Reading the interface between a nanobody and a NIPSNAP family protein

The starting design is a 123-residue nanobody that sits against a NIPSNAP family protein, its binding loops spread over a surface of helices, strands and a connecting loop. Every structure here is a computed model, and every outcome is a prediction from such models rather than a measurement.

Target sequence: MAIFEAESWFPIQGKEAEHDAAMQNFLKWVGAHRHLFKEWKSLRYYVKEIAGPNSGRHFIVWEYEDLASFEAYKKRRRDYPGPYAEYKKNDPYHLGVMDHRNMEVEIWYEIDRPLWLE

Starting binder: QLQLQESGPGLVKPSETLSLTCTVSGGSVSSGGFDWGWIRQPPGKGLEWIGDIFFLRITDYNPSLENRVTISVDTSKNQFSLKLSSVTAADTAVYYCARGVGSYGDPDDYYVRGQGTLVTVSS

Co-folded model of the target and the binder:
């Protein structure tokens, strides 16, 4: 059963340009190092355009094949100073550009595919 | 507003178990994508990561402490807890509960913290 990790945040007020540059660098870095993120079946990045108090909120959804894949990735990436030490320098969560107090994180399970309209 | 508050005894005797609780308000410990962690700062030293729990069940502990550490969650009270067994004077520190996302087992990865509580290990 596919697992989706949905994370959202506001950039730090006054650091929007730095935040946007950090996100572009992150996607470039991940693209150049795909072998470190093999469990990431997909990653989609959005900004909430019209969402009341959440308008302008940034939003990422990662897809994993199953819970075991999600847990394996989360545990492996914590092997500091392992192969993810360089990734940390390019991870926007650790660059002082995101407001961690308003961050939201959710885990979703994919509903049975016969309930989909394609 | 999300807030974390440590509670527990400030004085623990050597060889006993240090037990602390973090009460979460303005948010839910059941938010399963966050890392709910404990860090400490011994006097005159830097921060040390103790461990965390995510997805309500997956624990990850500092290897230097792992055989003495238990981190658990009580969803009914919106709390998570630390137990550190067989304490010595080296375990005297300010203890912080903390919340992270995408943590690397580094105390600097936990950007939302409680105010800290001093625990002294002494006869």
């Amino acid at each position: 059963m596919a697992i989706f990790e949905a994370e959202s945040w506001f950039p730090i007020q006054g650091k929007e340009a730095e935040h946007d540059a950090a996100m572009q660098n992150f996607l470039k870095w991940v693209g150049a190092h795909r072998h470190l993120f093999k469990e990431w079946k997909s990653l989609r990045y959005y900004v909430k355009e019209i969402a009341g108090p959440n308008s302008g909120r940034h939003f990422i959804v990662w897809e994993y094949e199953d819970l075991a894949s999600f847990e394996a990735y989360k545990k492996r990436r914590r092997d500091y100073p392992g192969p993810y030490a360089e990734y940390k320098k390019n991870d926007p969560y650790h660059l002082g550009v995101m407001d961690h107090r308003n961050m939201e994180v959710e885990i979703w399970y994919e509903i049975d595919r016969p309930l989909w309209l394609e | 507003q999300l807030q974390l508050q440590e509670s527990g005894p400030g004085l623990v005797k050597p060889s006993e178990t240090l037990s602390l609780t973090c009460t979460v308000s303005g948010g839910s410990v059941s938010s399963g994508g966050f890392d709910w962690g404990w860090i400490r700062q011994p006097p005159g030293k830097g921060l040390e990561w103790i461990g965390d729990i995510f997805f309500l069940r997956i624990t990850d502990y500092n290897p230097s402490l792992e055989n003495r550490v238990t981190i658990s969650v009580d969803t009914s009270k919106n709390q998570f807890s630390l137990k550190l067994s067989s304490v010595t004077a080296a375990d005297t520190a300010v203890y912080y509960c903390a919340r992270g996302v995408g943590s690397y087992g580094d105390p600097d990865d936990y950007y939302v913290r409680g105010q800290g509580t001093l625990v002294t290990v002494s006869s």

Numbering is sequential along each chain, with no antibody scheme. The binder's CDR1 and CDR2 loops offer D35, D52 and D60 as salt-bridge partners to the target's helical R78, while CDR3 spreads from target R77 and K88 across to H100 and V105. Each mutant is compared with the parent, meaning the best design so far.

Binder F54 in CDR2 rests on target K74, and binder Y111 in CDR3 lies against target H94 and H100, hydrogen-bonding to H94. If you tried F54→T/Y111→E, what would you anticipate for binding? A decline is predicted. T54 has no lasting contact, E111 keeps target H100 but trades H94 for a hydrogen bond to Y93, and binder R57 loses its salt bridge to target E71. Lost aromatic surface may be the cost, though neither edit can be singled out.

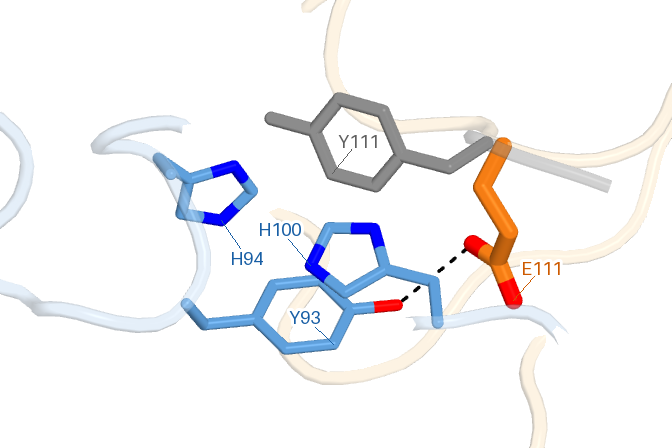
Y111→E beside target Y93, H94 and H100, with the old side chain gray, the new one orange and target residues blue. Only one of the repeated predictions is pictured each time, with dashes for its possible hydrogen bonds; the text goes by what most predictions agree on, which may be fewer bonds.

Say whether Y111→F alone, removing the hydroxyl that bonds to target H94, raises binding. It doesn't; predicted binding is flat. The ring still lies against both target histidines, which suggests that the hydrogen bond adds little.

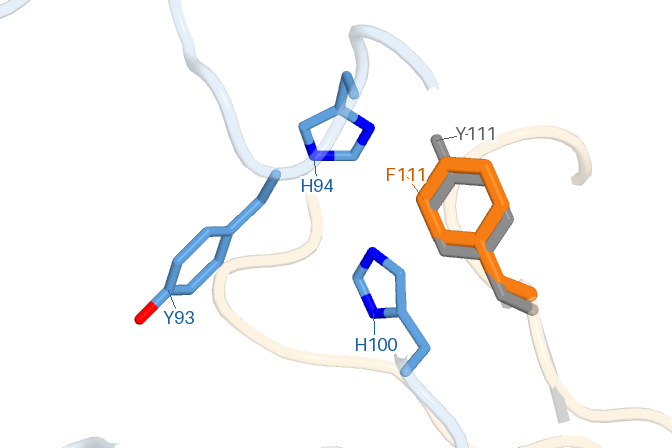
Y111→F with target Y93, H94 and H100.

Binder V101 in CDR3 nestles among target Y93, M103 and V105. Does V101→F/Y111→I, which also replaces the ring on the target histidines, make a better or a worse binder? A worse one, by prediction. F101 keeps the same neighbors, I111 makes no stable contact, and binder G102 loses its backbone hydrogen bond to target R77. Crowding at 101, disengagement at 111, or both could be responsible.

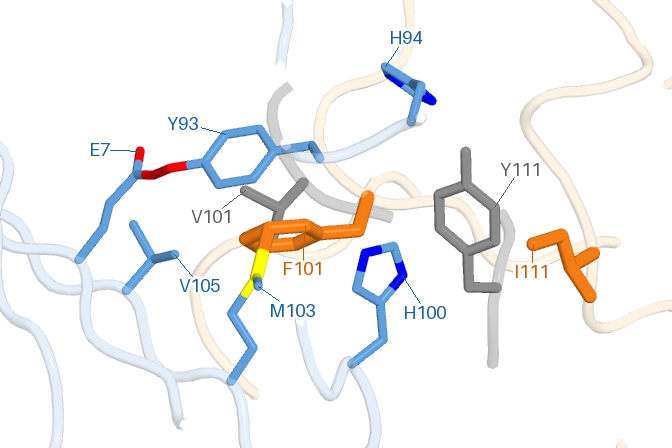
V101→F/Y111→I with target Y93, H94, H100, M103 and V105.

Binder G33 in CDR1 grazes target V105, while binder Y104 in CDR3 sits among target R77, Y87, K88 and H94 and hydrogen-bonds to D91. If G33→F/Y104→D were the only difference from the parent, would binding remain the same? Yes, it is expected to stay about level. D104 gives up those partners for target R78, and F33 reaches target I107. A gain at one site may mask a loss at the other.

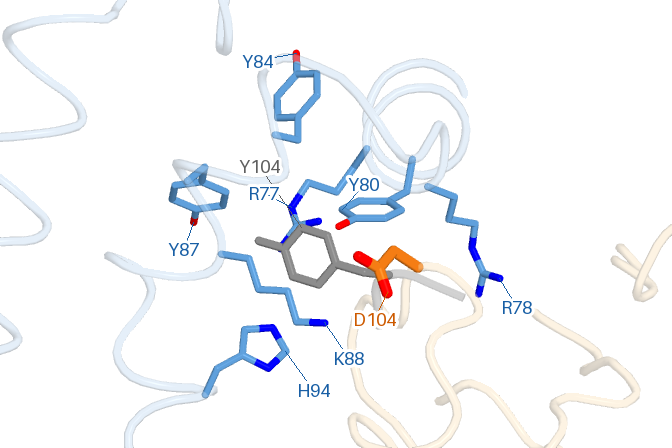
Y104→D with target R77, R78, Y87, K88 and H94.

Binder D52 pairs with target R78, and binder R99 in CDR3 hydrogen-bonds to the backbone of target H100. What would you expect from D52→E/R99→Y? Essentially no change in predicted binding. Both interactions go, as does binder D35's salt bridge, but binder G33 gains a backbone hydrogen bond with target V105 and binder W49 meets target R78. These new contacts may compensate.

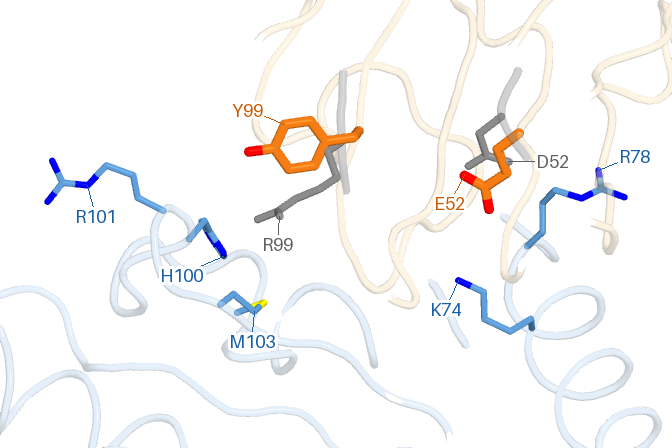
D52→E/R99→Y with target K74, R78, H100 and R101.

Binder F55 in CDR2 covers the hydrophobic target residues L67 and I107. Does F55→Y raise binding? It doesn't; modeled binding holds steady. Tyrosine covers the same residues, so the ring seems to do the work with or without a hydroxyl.

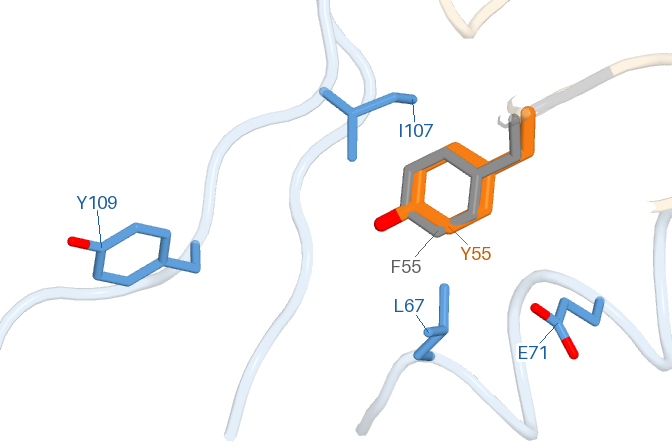
F55→Y with target L67, E71, I107 and Y109.

Return to binder Y104, lodged among target R77, Y87, K88 and H94 and bonded to D91. Could you assess whether Y104→F makes a better or a worse binder? A better binder is predicted, and this mutant becomes the parent. F104 lets go of target D91 and H94, keeps the others and adds Y84, while binder V101 gains a backbone hydrogen bond to target Y93. Without a hydroxyl to accommodate, the ring plausibly settles better among the target's aromatic rings and long side-chain stems.

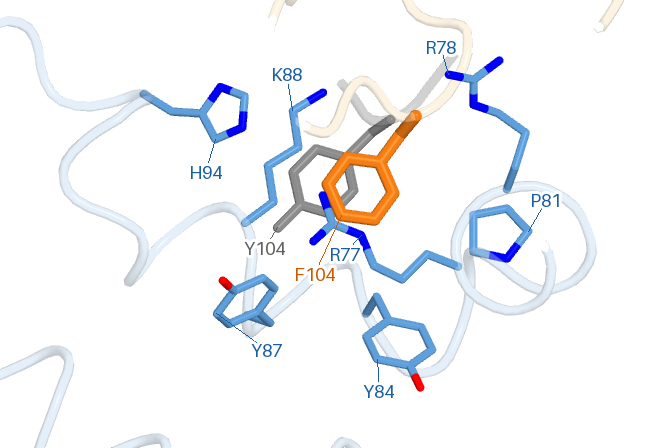
Y104→F with target R77, Y84, Y87, K88 and H94.

Binder G105 in CDR3 only brushes target R78, and binder Y111 now touches target Y93, H94 and H100. With G105→R/Y111→P as the only difference, would binding remain the same? No, it is predicted to increase, and both edits are carried forward. R105 forms a salt bridge with target D79 and lies along R78, bonding to its backbone despite their like charges. P111 stays against target Y93 and H100. The new polar contacts may help, and proline may stiffen the loop, but the credit cannot be divided.

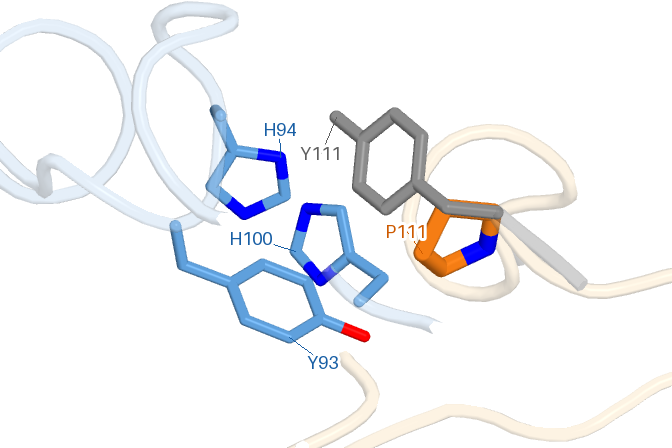
Y111→P with target Y93, H94 and H100.

In this parent, binder F54 leans on target R78 and no longer on K74. If you tried F54→W, what would you anticipate? An improvement in predicted binding, which makes this mutant the parent. W54 touches both target K74 and R78, probably because the larger indole can span side chains a helical turn apart. Aromatic faces generally suit lysine and arginine, meeting both their hydrocarbon stems and their positive charges.

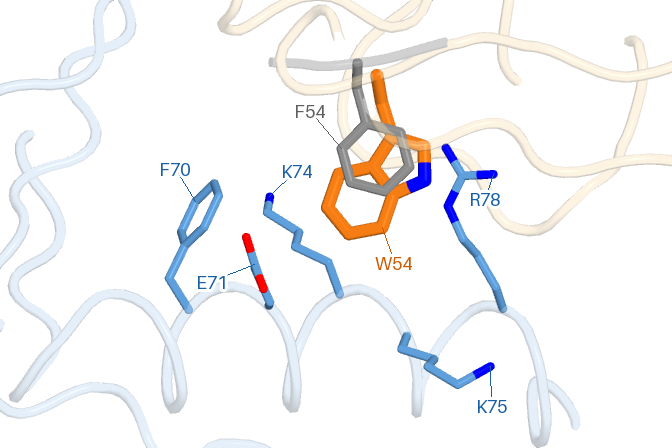
F54→W with target F70, E71, K74, K75 and R78.

Binder I58 in CDR2 rests against target E71, near where W54 spans target K74 and R78. Say whether W54→Y/I58→K raises binding. It doesn't; the prediction is about level, so the parent stands. Y54 holds only target R78, and K58 scarcely reaches E71. Placing opposite charges near each other does not guarantee a salt bridge.

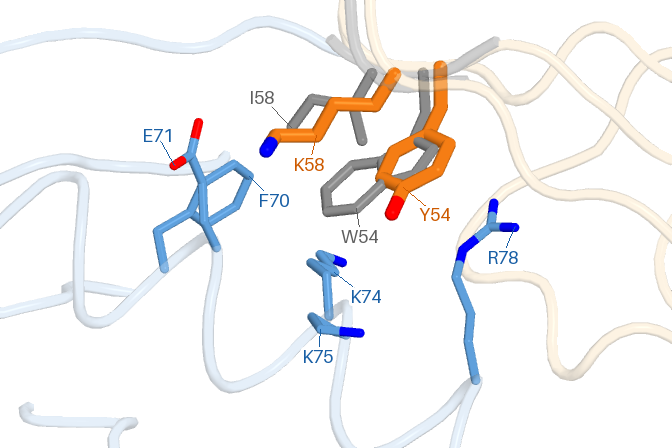
W54→Y/I58→K with target E71, K74 and R78.

Binder F104 is now surrounded by target R77, P81, Y84, Y87 and K88. Does F104→I give a better or a worse binder? A worse one, in the models. Isoleucine exchanges target P81 and Y87 for Y80 and A85, and binder V101 slips off target V105. Hydrophobicity alone seems insufficient, with a flat ring fitting better than a branched chain.

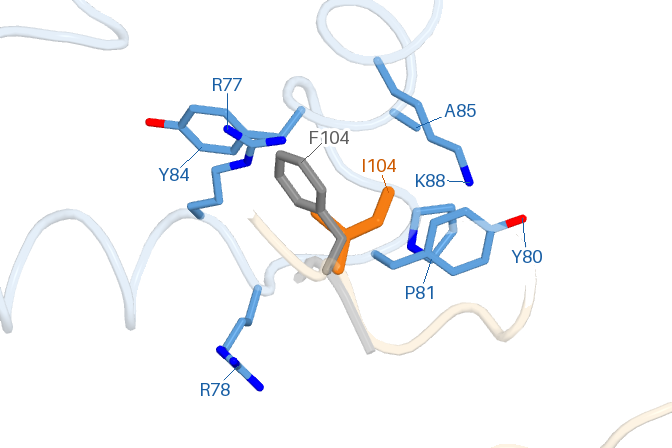
F104→I with target R77, Y80, P81, Y84, A85 and K88.

Binder G102 in CDR3 hydrogen-bonds through its backbone to target R77. If G102→S were the only difference, would binding remain the same? Yes, computed binding is about the same. Serine preserves that bond and adds one to target K74. The addition may merely replace a bond to water, leaving little net gain.

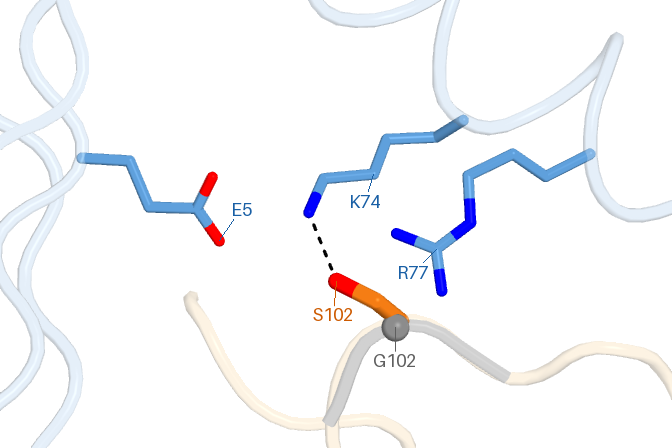
G102→S with target E5, K74 and R77.

Take that same glycine, bonded to target R77, together with binder G33, which skims target V105 and I107. What would you anticipate from G33→M/G102→Y? A predicted decline. M33 lies along the target strand from V105 to I107, and Y102 hydrogen-bonds to target E5 and E7. Meanwhile binder F34, F55 and D60 lose close contact with target M103, I107 and R78, respectively. The added bulk may unsettle the existing fit, though the contacts do not clearly explain the result.

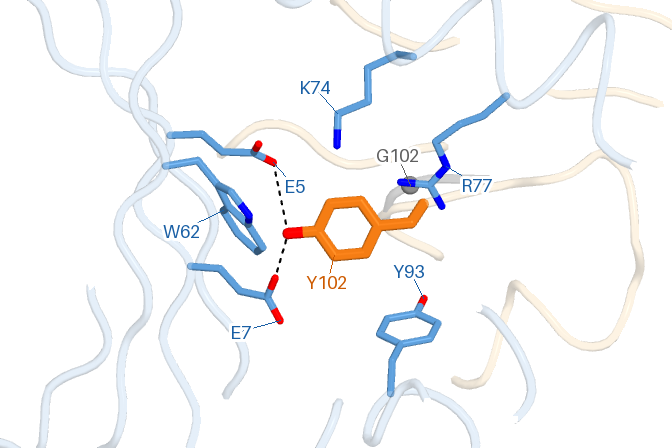
G102→Y with target E5, E7, R77 and Y93.

Binder D52 still forms its salt bridge with target R78. Say whether the neutral replacement D52→Q raises binding. It doesn't; it lowers predicted binding. Q52 finds no steady partner, and target R78 also loses its salt bridge with binder D35 and its contact with binder W54. Negative charge here may help organize the cluster. That would fit the earlier tolerance of glutamate, although that mutant had another edit and a different parent.

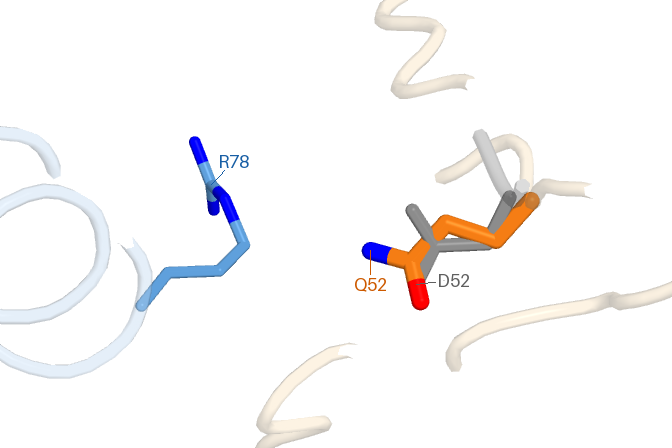
D52→Q with target R78.

Binder D52 and W54 both engage target R78, with W54 also on K74. Would you judge D52→G/W54→Y a better or a worse binder? Worse, as modeled. Y54 hydrogen-bonds to target R78, but G52 is out of contact and binder D35 again loses its salt bridge. Since tyrosine at 54 is tolerated in another pairing, the missing acid is the likelier cause.

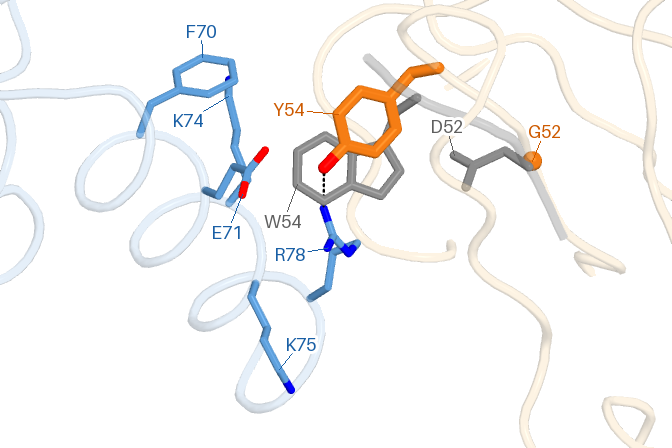
D52→G/W54→Y with target E71, K74 and R78.

Binder D108 in CDR3 hardly meets target H94, whereas binder F104 fills the pocket around target Y84 and Y87. If F104→T/D108→S were the only difference, would binding remain the same? No, it is expected to decrease. Both new residues hydrogen-bond to target K88, but T104 touches nothing else in the pocket. Those bonds apparently cannot make up for what the pair removes.

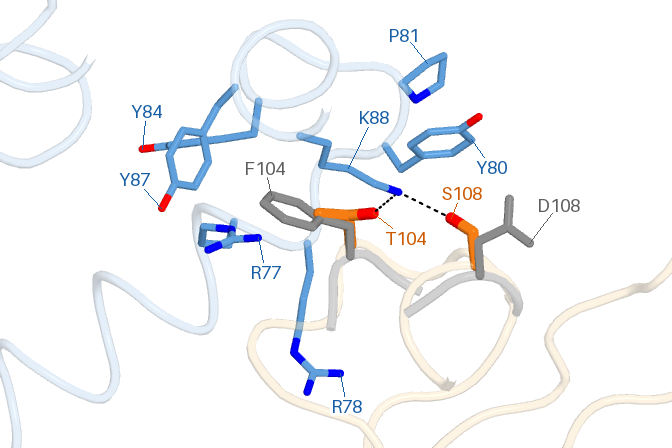
F104→T/D108→S with target R77, P81, Y84, Y87 and K88.

Binder D109 in CDR3 forms a salt bridge with target K88, on the wall of the pocket holding binder F104, and a backbone bond to target Y93. What outcome would you expect for F104→W/D109→A? A decline in computed binding. W104 keeps most of the pocket but misses target P81, and A109 retains only the backbone bond. An oversized ring, the lost charge pair, or both may be to blame.

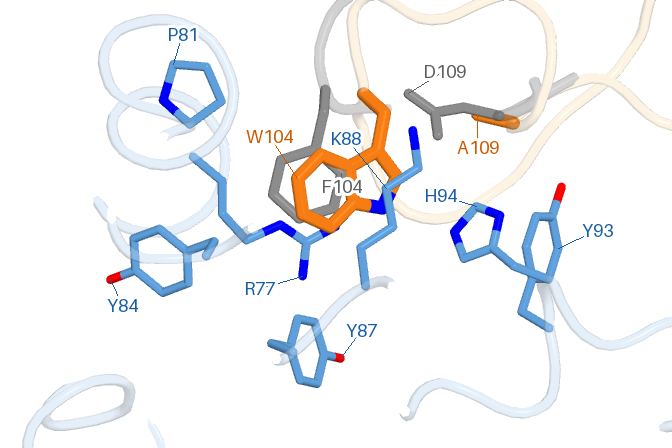
F104→W/D109→A with target P81, Y84, Y87, K88 and Y93.

Binder R57 in CDR2 pairs with target E71, and binder R99 bonds to the backbone of target H100. Does R57→Q/R99→Y raise binding? It doesn't; predicted binding falls. Q57 disengages, and Y99 only grazes target H100 and R101. The earlier level result with R99→Y points toward the lost salt bridge, but neither edit is tested alone.

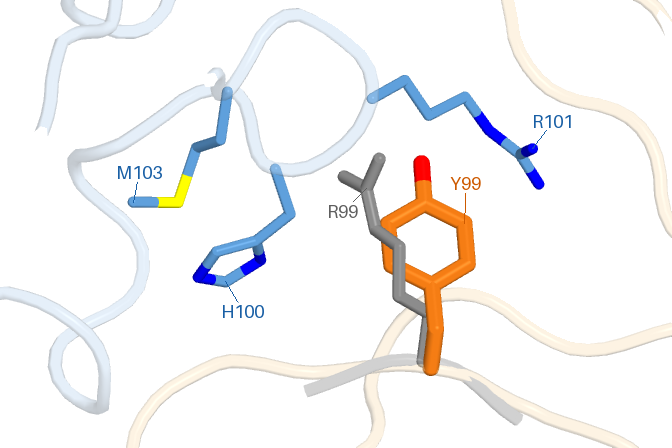
R99→Y with target H100, R101 and M103.

The best design overall carries F54→W/Y104→F/G105→R/Y111→P. It is predicted to bind far better than the start, and its interface is modeled with confidence.

Final binder: QLQLQESGPGLVKPSETLSLTCTVSGGSVSSGGFDWGWIRQPPGKGLEWIGDIWFLRITDYNPSLENRVTISVDTSKNQFSLKLSSVTAADTAVYYCARGVGSFRDPDDYPVRGQGTLVTVSS

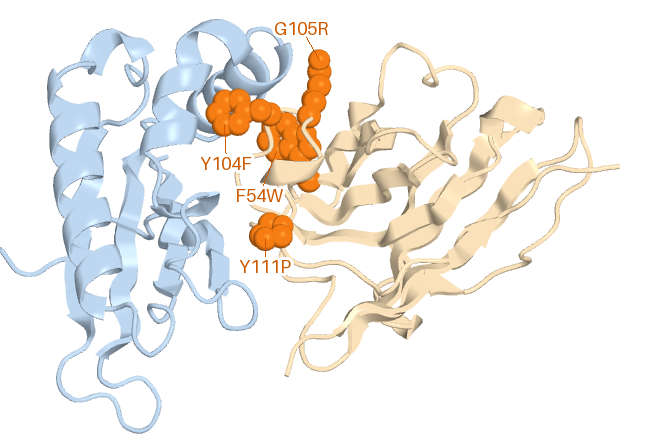
The whole final complex, with the target pale blue, the binder pale orange and the side chains that differ from the start as orange spheres.

What, then, does this target want? The predictions favor well-fitted aromatic side chains against its helices: phenylalanine at binder 104, among target R77, P81, Y84, Y87 and K88, and tryptophan at binder 54, across target K74 and R78. They also favor an acid at binder 52, alongside D35 and D60, facing target R78. Each of these preferences has support from an edit made alone. Arginine at binder 105, reaching target D79, and proline at binder 111, against target Y93 and H100, are favored as a pair.

Around that core, the favored design keeps hydrophobic binder F34, F55 and V101 against the target strand and its neighbors, binder R57 paired with target E71, and binder D106 and D109 paired with target K88. The predictions argue against neutralizing binder 52 or replacing the ring at 104 with a branched side chain. More tentatively, since the evidence comes from paired edits, they discourage bulky rings at binder 101 and 102 and removing the charges at 57 and 109. They give little reward to an extra hydrogen bond for its own sake.